The target was a DUF982 domain-containing protein.

Target sequence: MEYGDWNNPVIVDLDGIGHFAIITNALDAANCMSEDWPVNGGPAMDEAVLVCLDAVLGKVSAERSRKAFLEAAREAGLSVRPDSGSLH

Starting nanobody (VHH), numbered sequentially along the chain: EVQLVESGGGLVQPGGSLTLSCAASGFTLRSYSMAWYRQAPGKKRELVAGITDDGNTEYMDSVKGRFTISRDNAKNSVYLQMNSLRAEDTAVYYCAAWTAAPDYPSLYWGQGTLVTVSS

Computed backbone of the complex, before any changes:
Amino acid sequence: MEYGDWNNPVIVDLDGIGHFAIITNALDAANCMSEDWPVNGGPAMDEAVLVCLDAVLGKVSAERSRKAFLEAAREAGLSVRPDSGSLH
Amino acid sequence: EVQLVESGGGLVQPGGSLTLSCAASGFTLRSYSMAWYRQAPGKKRELVAGITDDGNTEYMDSVKGRFTISRDNAKNSVYLQMNSLRAEDTAVYYCAAWTAAPDYPSLYWGQGTLVTVSS
Repeated sequence: MEYGDWNNPVIVDLDGIGHFAIITNALDAANCMSEDWPVNGGPAMDEAVLVCLDAVLGKVSAERSRKAFLEAAREAGLSVRPDSGSLH
Repeated sequence: EVQLVESGGGLVQPGGSLTLSCAASGFTLRSYSMAWYRQAPGKKRELVAGITDDGNTEYMDSVKGRFTISRDNAKNSVYLQMNSLRAEDTAVYYCAAWTAAPDYPSLYWGQGTLVTVSS
């Protein structure tokens, strides 16, 4: 069972000085927001954690969890980009 | 105060059984989705089993037929019955509870309980 796996991983810059995380699935995203987030959460982060946990159980689509994570990163002011190296 | 507490971890031989418990205090689990996750040294945290607020269950493939998640709303607890344990099941096991319901705290994590399966 691979619920929550993202077809298009993302790279997030957690500290602005080269601490990058590659996020490939909803569970990794939820862990990142819970453990490595550089700021206090806001409403987008709160929503994204719940959406990611639901995605891990197959309750919502993996793509919805990816979009929610991107909104949480935007709220936190973090740079994110697709992992284009794996796509060519 | 408000918390989830895991218990039931320990050392067990391969083929053995354990029951993990996750008890909530300070809030009612009835409307929450619940899951057990595990993390072994050097590995990513992974879903073991989940039970949604409407009662659907999900299991990772490697535990299907061996593990059973159940909810007891009267005891405000969730259980993971683990049978036919293997060395690969060695990990710290965590429970989480979450809900999208308005006016309730949205997410709790437990602190984890260690399960060691060793010959």

All structures described here were computed, and the binding outcomes are predictions drawn from them, not measurements.

## Candidate 1

With L29I+A100R, predicted binding was stronger. In CDR3, A100 had only grazed target L50, whereas R100 formed salt bridges with target E47 and D54 and lay against L50 and V51. A long, positively charged side chain probably suited this mix of acidic and hydrophobic residues, despite the nearby target R64. Binder position 29 made no lasting contact in either form, and its contribution was not separated. This candidate became the parent sequence.

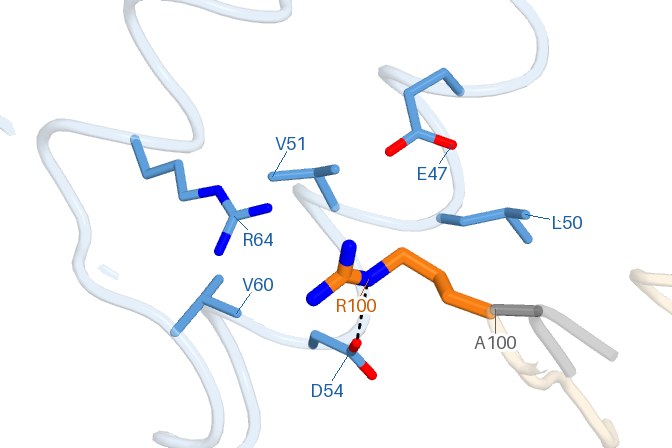
A100R beside target E47, L50, V51, D54 and R64, with the old side chain gray, the new one orange and target residues blue. These views use one predicted model apiece and draw its polar contacts as dashes; the description keeps to bonds found in a majority of the models.

## Candidate 2

N56I+E58Q+S106A was predicted to be advantageous. In CDR2, E58 had rested against target L57, and Q58 reached both L57 and Y3; a neutral amide may sit more comfortably there than a carboxylate. Binder A106 kept only a trace of the serine's contact with target L50, and position 56 stayed off the target. All three mutations were carried forward.

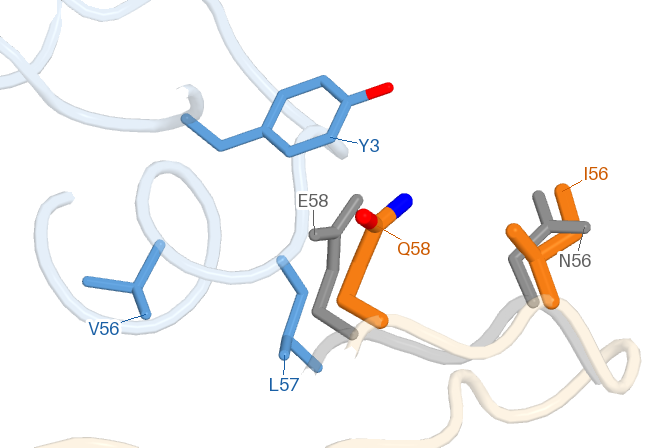
E58Q and N56I with target Y3, V56 and L57.

## Candidate 3

A106S+L107H made predicted binding much weaker. Restoring binder S106 restored the packing against target L50, but H107 lost the contact that leucine had made with target L53. Giving up a leucine pairing for a more polar ring was a plausible cause, although the reversion may also have mattered. The parent sequence was retained.

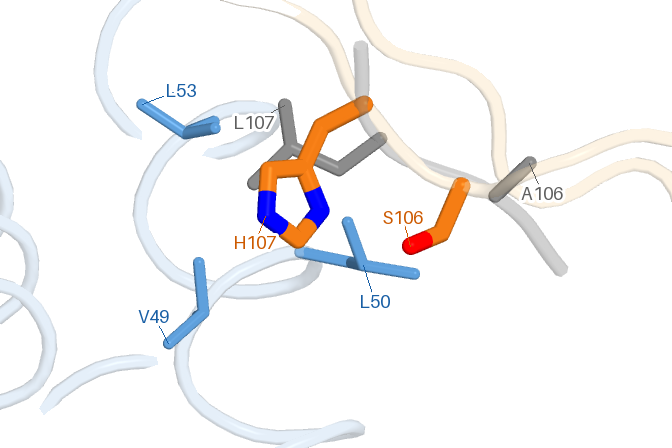
L107H and A106S with target V49, L50 and L53.

## Candidate 4

The candidate carrying S31T+D54E+T99G+A101V was more likely to bind, by the model. Binder positions 31, 54 and 101 had no stable contacts before or after, and G99 brushed target L50 as threonine had.

The differences lay elsewhere. Binder L47 gained contact with target L27, Q58 with target M1, and P105 with target D46, while R100 let go of target V51 and D54. Glycine may have let CDR3 settle differently, but it was not tested alone. All four mutations entered the parent sequence.

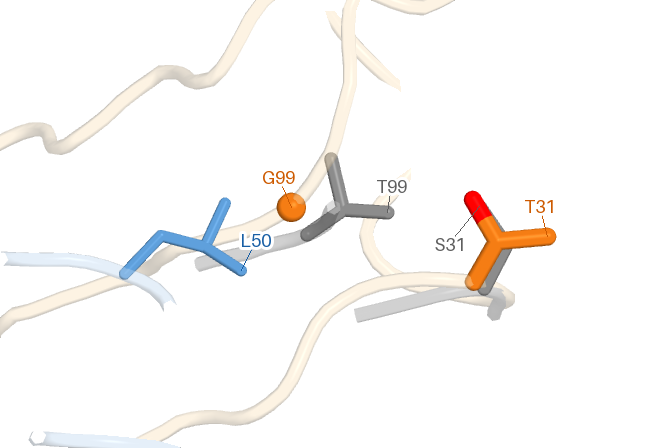
T99G and S31T with target L50.

## Candidate 5

T52D+Q58Y+W98I+P105R was predicted to be severely damaging and was discarded. No reliable complex emerged, so only the old contacts could be read. Binder W98 had covered target L53 and L57 while hydrogen bonding to D54, a bond that an isoleucine side chain cannot make. T52 and Q58 had also met target L57, and P105 had lain against target D46, E47 and L50, so much of the interface was altered at once.

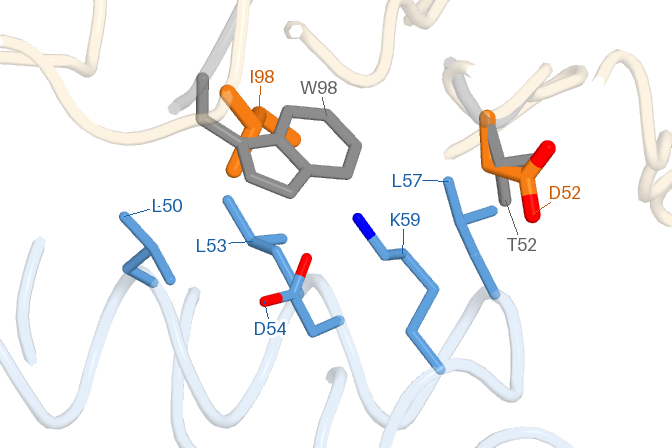
W98I and T52D laid onto the parent's pose, with target L53, D54, L57 and K59.

## Candidate 6

After G50D+Q58R+Y59H+L107Y, predicted binding was greatly reduced, and the binder could not be placed with confidence. In the parent, binder G50 had skimmed target L57 and Q58 had contacted target M1 and L57, so both new charges may have been pushed against a hydrophobic surface. The other two mutations altered light contacts, of Y59 with target M1 and L107 with target V49 and L53. None was kept.

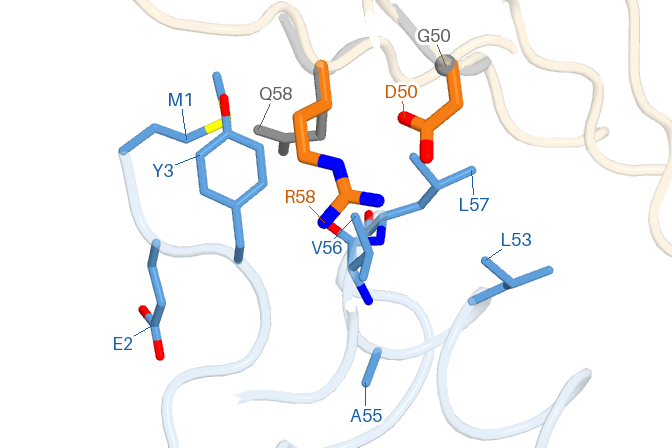
Q58R and G50D superimposed on the parent's pose, with target M1, Y3, V56 and L57.

## Candidate 7

W98V+P105H left the nanobody far less likely to bind, by the model, and was dropped. Its position on the target was uncertain. Valine lacks both the broad ring that spanned target L53 and L57 and the ring NH available to target D54. Histidine replaced a rigid proline that had fitted against target D46, E47 and L50. Either loss could have contributed.

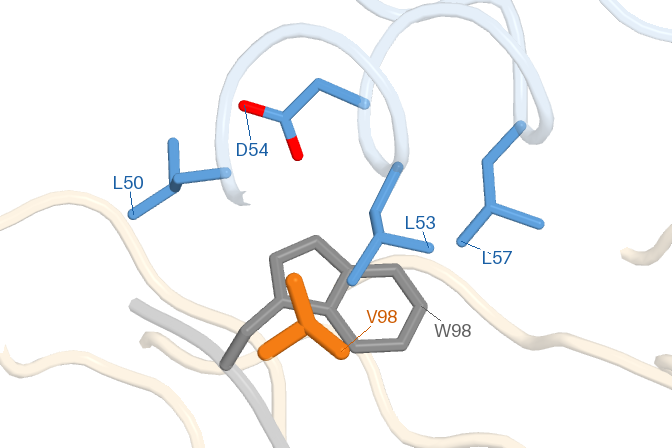
W98V laid onto the parent's pose, with target L50, L53, D54 and L57.

## Candidate 8

For Y59F+W98V+R100K, predicted binding was much weaker, with no dependable structure to inspect. Binder P105 was intact this time, which added suspicion to W98V without isolating it. K100 kept the charge that had paired with target E47, though with a shorter reach, and F59 removed a hydroxyl from a residue that scarcely met target M1. The parent sequence stood.

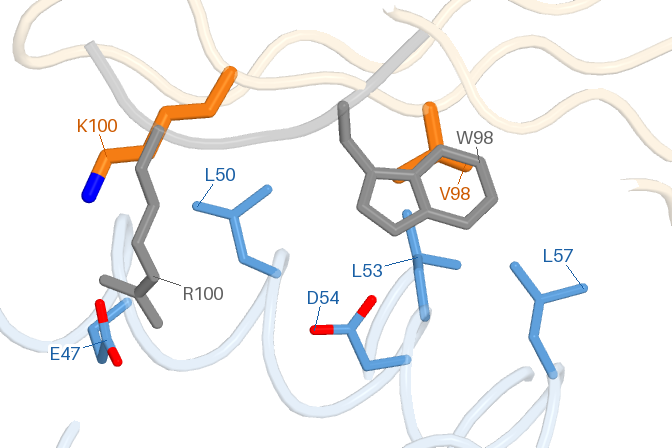
W98V and R100K with target E47, L50, L53, D54 and L57.

## Candidate 9

Q58E+G99T, which restored two starting residues, reduced predicted binding. Binder E58 stayed on target L57 and exchanged M1 for Y3, while T99 still only grazed target L50. R100 regained target V51 and its salt bridge to D54, but P105 came away from target D46, E47 and L50. This roughly reversed the CDR3 changes of candidate 4, suggesting that a seated proline was worth more than the extra salt bridge. Neither reversion was adopted.

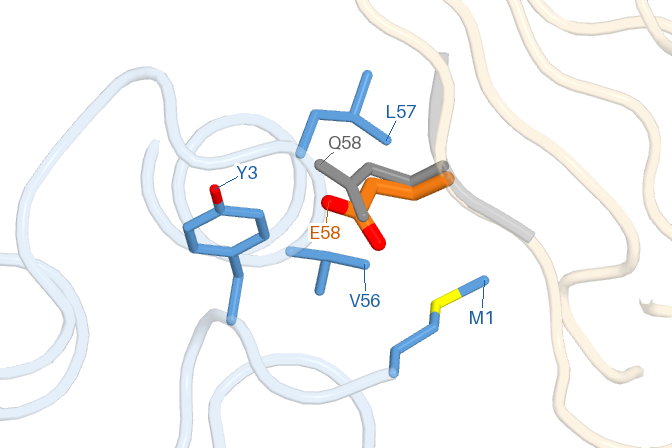
Q58E with target M1, Y3, V56 and L57.

## Candidate 10

S33R+T52V+P105L was predicted to be highly damaging and gave no trustworthy complex. Binder S33 had sat close to target D54, L57 and K59, where arginine might have been crowded or repelled by the lysine. V52 removed a hydroxyl beside target L57 and K59, and L105 gave up the proline ring that had lain on the target helix. The candidate was set aside.

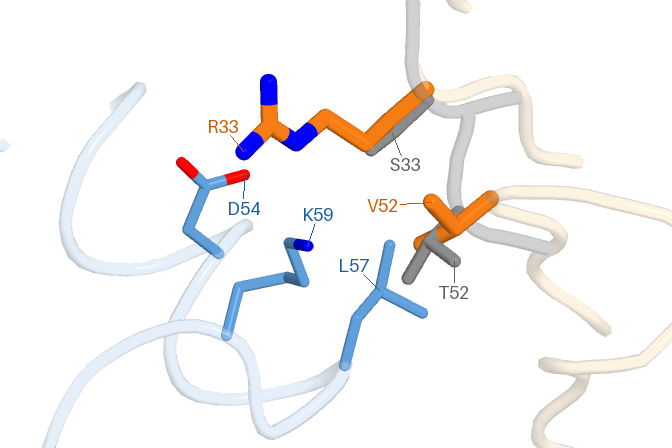
S33R and T52V with target D54, L57 and K59.

## Candidate 11

With G50V+T52E+R100L+L107I, predicted binding fell sharply, and the binding arrangement was unresolved. Binder L100 could not replace the arginine's salt bridge to target E47. V50 added bulk and E52 added charge near target L57, while I107 changed the branching beside target V49 and L53. These effects could not be separated, and the parent sequence was unchanged.

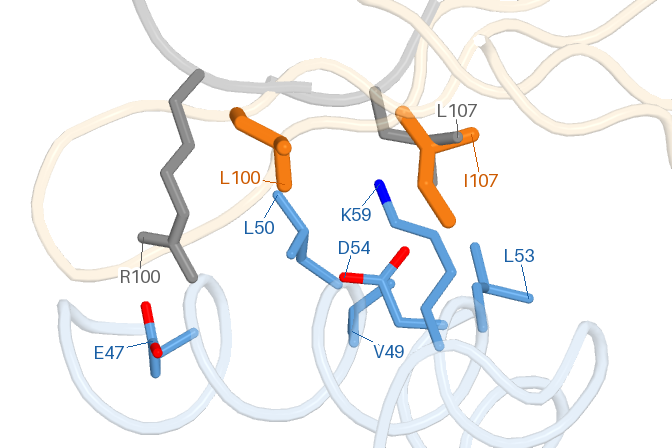
R100L and L107I overlaid on the parent's pose, with target E47, V49, L50 and L53.

## Candidate 12

I56V+P102D improved predicted binding. Binder V56 made a faint contact with target L57 that isoleucine had lacked, position 102 remained clear of the target, and Q58 lost its contact with target M1. These small differences did not explain the gain. Both mutations joined the parent sequence.

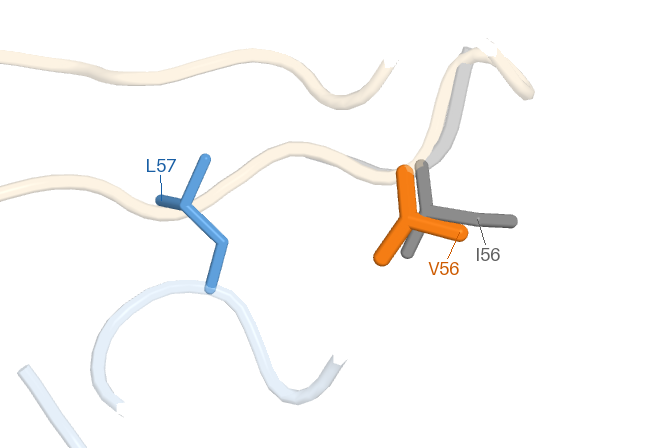
I56V with target L57.

## Candidate 13

The model made T52S+D53R+R100K+L107F far less likely to bind and found no convincing placement for it. Binder D53 had formed a salt bridge with target K59, so arginine there would be expected to turn attraction into repulsion. The other mutations were milder chemically, but all affected interface residues: T52 at target L57 and K59, R100 at target E47 and L50, and L107 near target V49 and L53. None was carried forward.

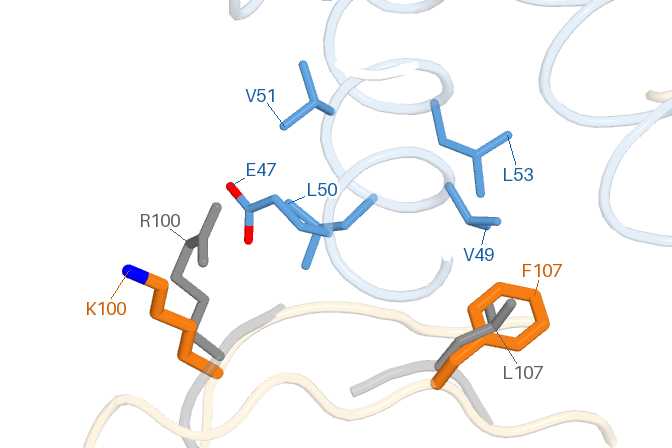
R100K and L107F laid onto the parent's pose, with target E47, V49, L50 and L53.

## Candidate 14

Q58E+G99N gave much weaker predicted binding and was not kept. Binder E58 held on to target L57 but lost Y3. N99 touched target L50 as lightly as glycine had, and P105 lost target E47. As in candidate 9, a side chain at position 99 coincided with looser proline packing, but both candidates also carried E58. The modest contact changes did not fully account for so large a drop.

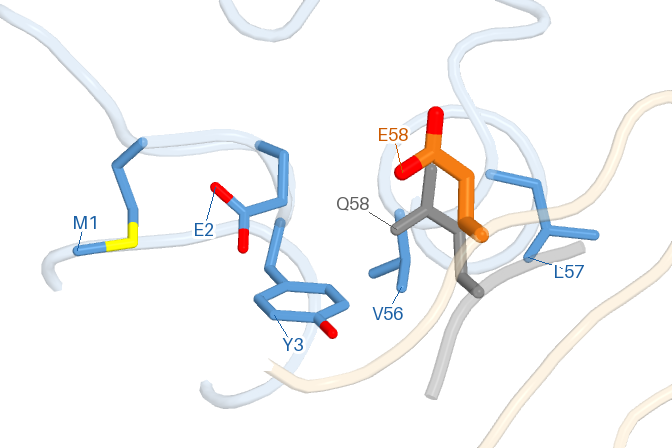
Q58E with target M1, E2, Y3, V56 and L57.

## Candidate 15

Y59R+G99W was predicted to be strongly damaging. Neither new side chain gained much: R59 still only skimmed target M1, and W99 target L50. Binder R45 acquired a backbone hydrogen bond with target N31, Q58 hydrogen bonded to target Y3, and L47 traded target L27 for V56. P105, however, lost target E47 and L50, again hinting that glycine at position 99 helped seat the loop. The parent sequence was retained.

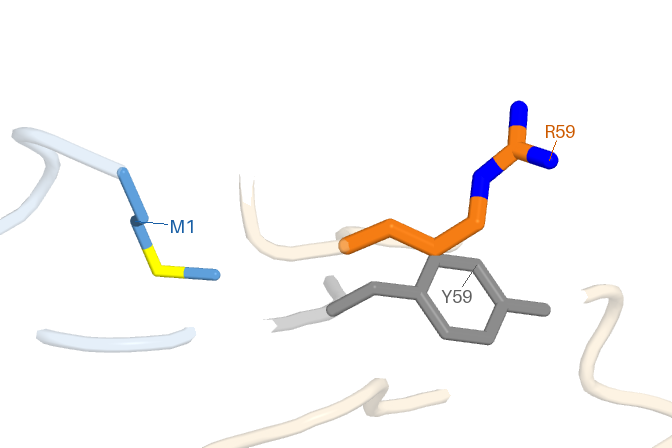
Y59R with target M1.

## Candidate 16

For S33D+Y59K+W98F+L107F, predicted binding was greatly reduced. Binder F98 lay against target L50, L53 and L57 but lacked the hydrogen bond to D54. D33 formed a salt bridge with target K59 while bringing a negative charge close to that same D54. F107 spread over target D46, V49, L50 and L53, whereas binder positions 47 and 59 lost target M1 and P105 lost target E47.

The added packing apparently did not compensate, perhaps because target D54 had lost a donor and gained a repelling neighbor. The candidate was dropped.

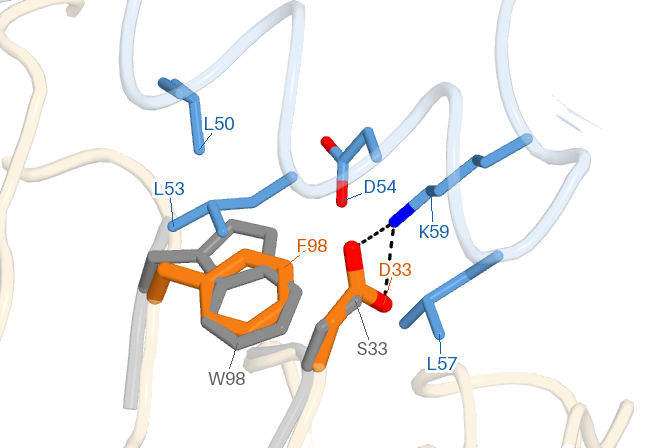
W98F and S33D with target L50, L53, D54, L57 and K59.

## Candidate 17

T52S+W98Q+R100E+P105G weakened predicted binding, and the nanobody shifted on the target. Binder Q98 hydrogen bonded to target D54 and the backbone of L50, but no longer covered L53 and L57. E100 and G105 made no lasting contacts, and S52 kept target L57 but not K59.

In the new arrangement, binder S33 hydrogen bonded to target D54 and K44 met target M45 and D46, while L47 left target M1 and L27. The new polar contacts may have cushioned the loss of packing. The parent sequence stayed in place.

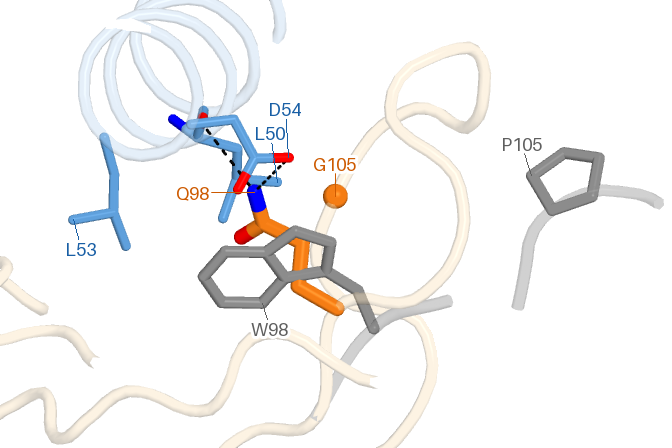
W98Q and P105G with target L50, L53 and D54, the parent binder laid onto the new pose.

## Candidate 18

With T52I+Y59F+L107Q, the nanobody was far less likely to bind, by the model. Binder I52 kept target L57 and K59, and Q107 remained at the edge of target V49 and L53. F59 and L47 lost target M1, while S33 gained a hydrogen bond to target D54. A polar amide beside hydrophobic residues may have been costly, but the contacts offered little explanation for the size of the effect. The mutations were discarded.

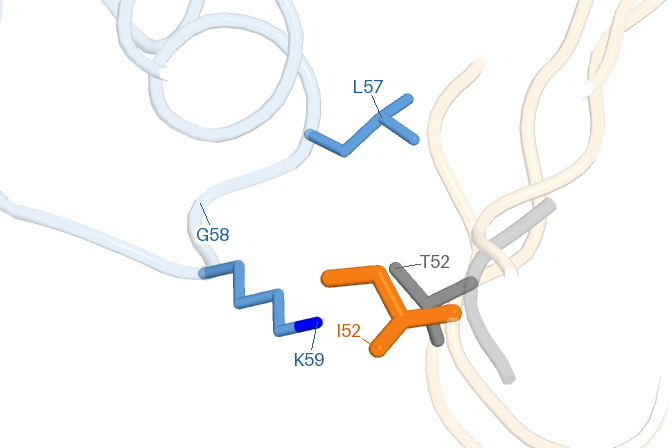
T52I with target L57, G58 and K59.

## Candidate 19

M34L+T52S+R100Y+D103G was predicted to be tolerated, with binding about unchanged. Binder Y100 replaced the salt bridge to target E47 with a hydrogen bond, kept the packing on L50, and removed a positive charge near target R64. S52 preserved the contacts with target L57 and K59, and binder positions 34 and 103 stayed off the interface. Position 100 therefore seemed not to require a charge. With no clear gain, the parent sequence was kept.

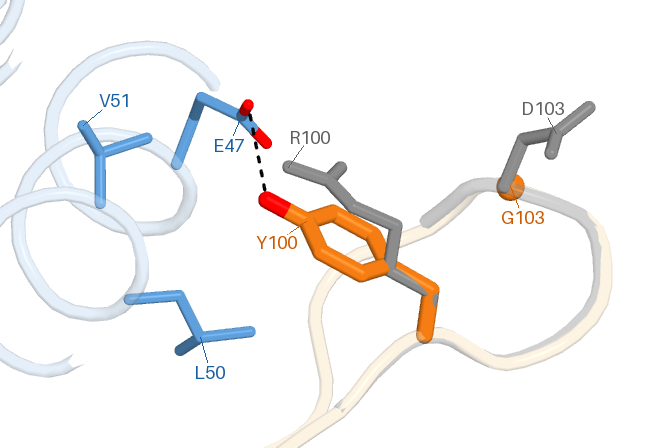
R100Y and D103G with target E47, L50 and V51.

## Resulting design

Candidate 12 was the best overall, with a confidently modeled interface and much stronger predicted binding than the starting nanobody. It carried L29I+S31T+D54E+N56V+E58Q+T99G+A100R+A101V+P102D+S106A.

Final sequence: EVQLVESGGGLVQPGGSLTLSCAASGFTIRTYSMAWYRQAPGKKRELVAGITDEGVTQYMDSVKGRFTISRDNAKNSVYLQMNSLRAEDTAVYYCAAWGRVDDYPALYWGQGTLVTVSS

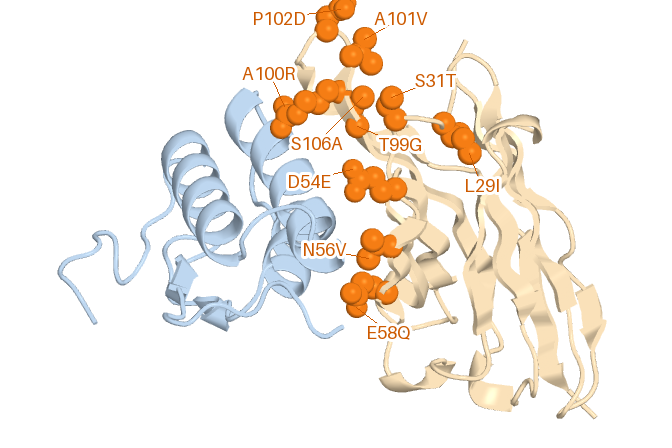
The whole final complex, with the target pale blue, the binder pale orange and side chains that differ from the start as orange spheres.

## What the predictions favored

The predictions favored a binder that covered the target's helical leucines, L50, L53 and L57, while pairing with the charged residues around them. Because mutations always came in groups, the preferences at single positions remained inferences.

In CDR3, W98 combined broad hydrophobic packing with a hydrogen bond to target D54, and every candidate that replaced it fared worse. Position 100 suited a long side chain able to lie on target L50 and bond with E47, as arginine and tyrosine did. P105 rested against target D46, E47 and L50, most fully with glycine at position 99. Leucine was favored at position 107 despite its light contacts.

In CDR2, the favored pattern was a small hydroxyl-bearing residue at position 52, D53 opposite target K59, and neutral Q58 against target Y3 and L57. The framework also contributed, with K44 pairing with target D36 and L47 meeting target M1 and L27.

The predictions argued against shrinking binder W98, replacing P105 or L107, adding side chains at G50 or G99, and placing like charges beside target D54 or K59. Extra contacts were not enough to improve predicted binding when they came at the expense of the existing CDR3 fit.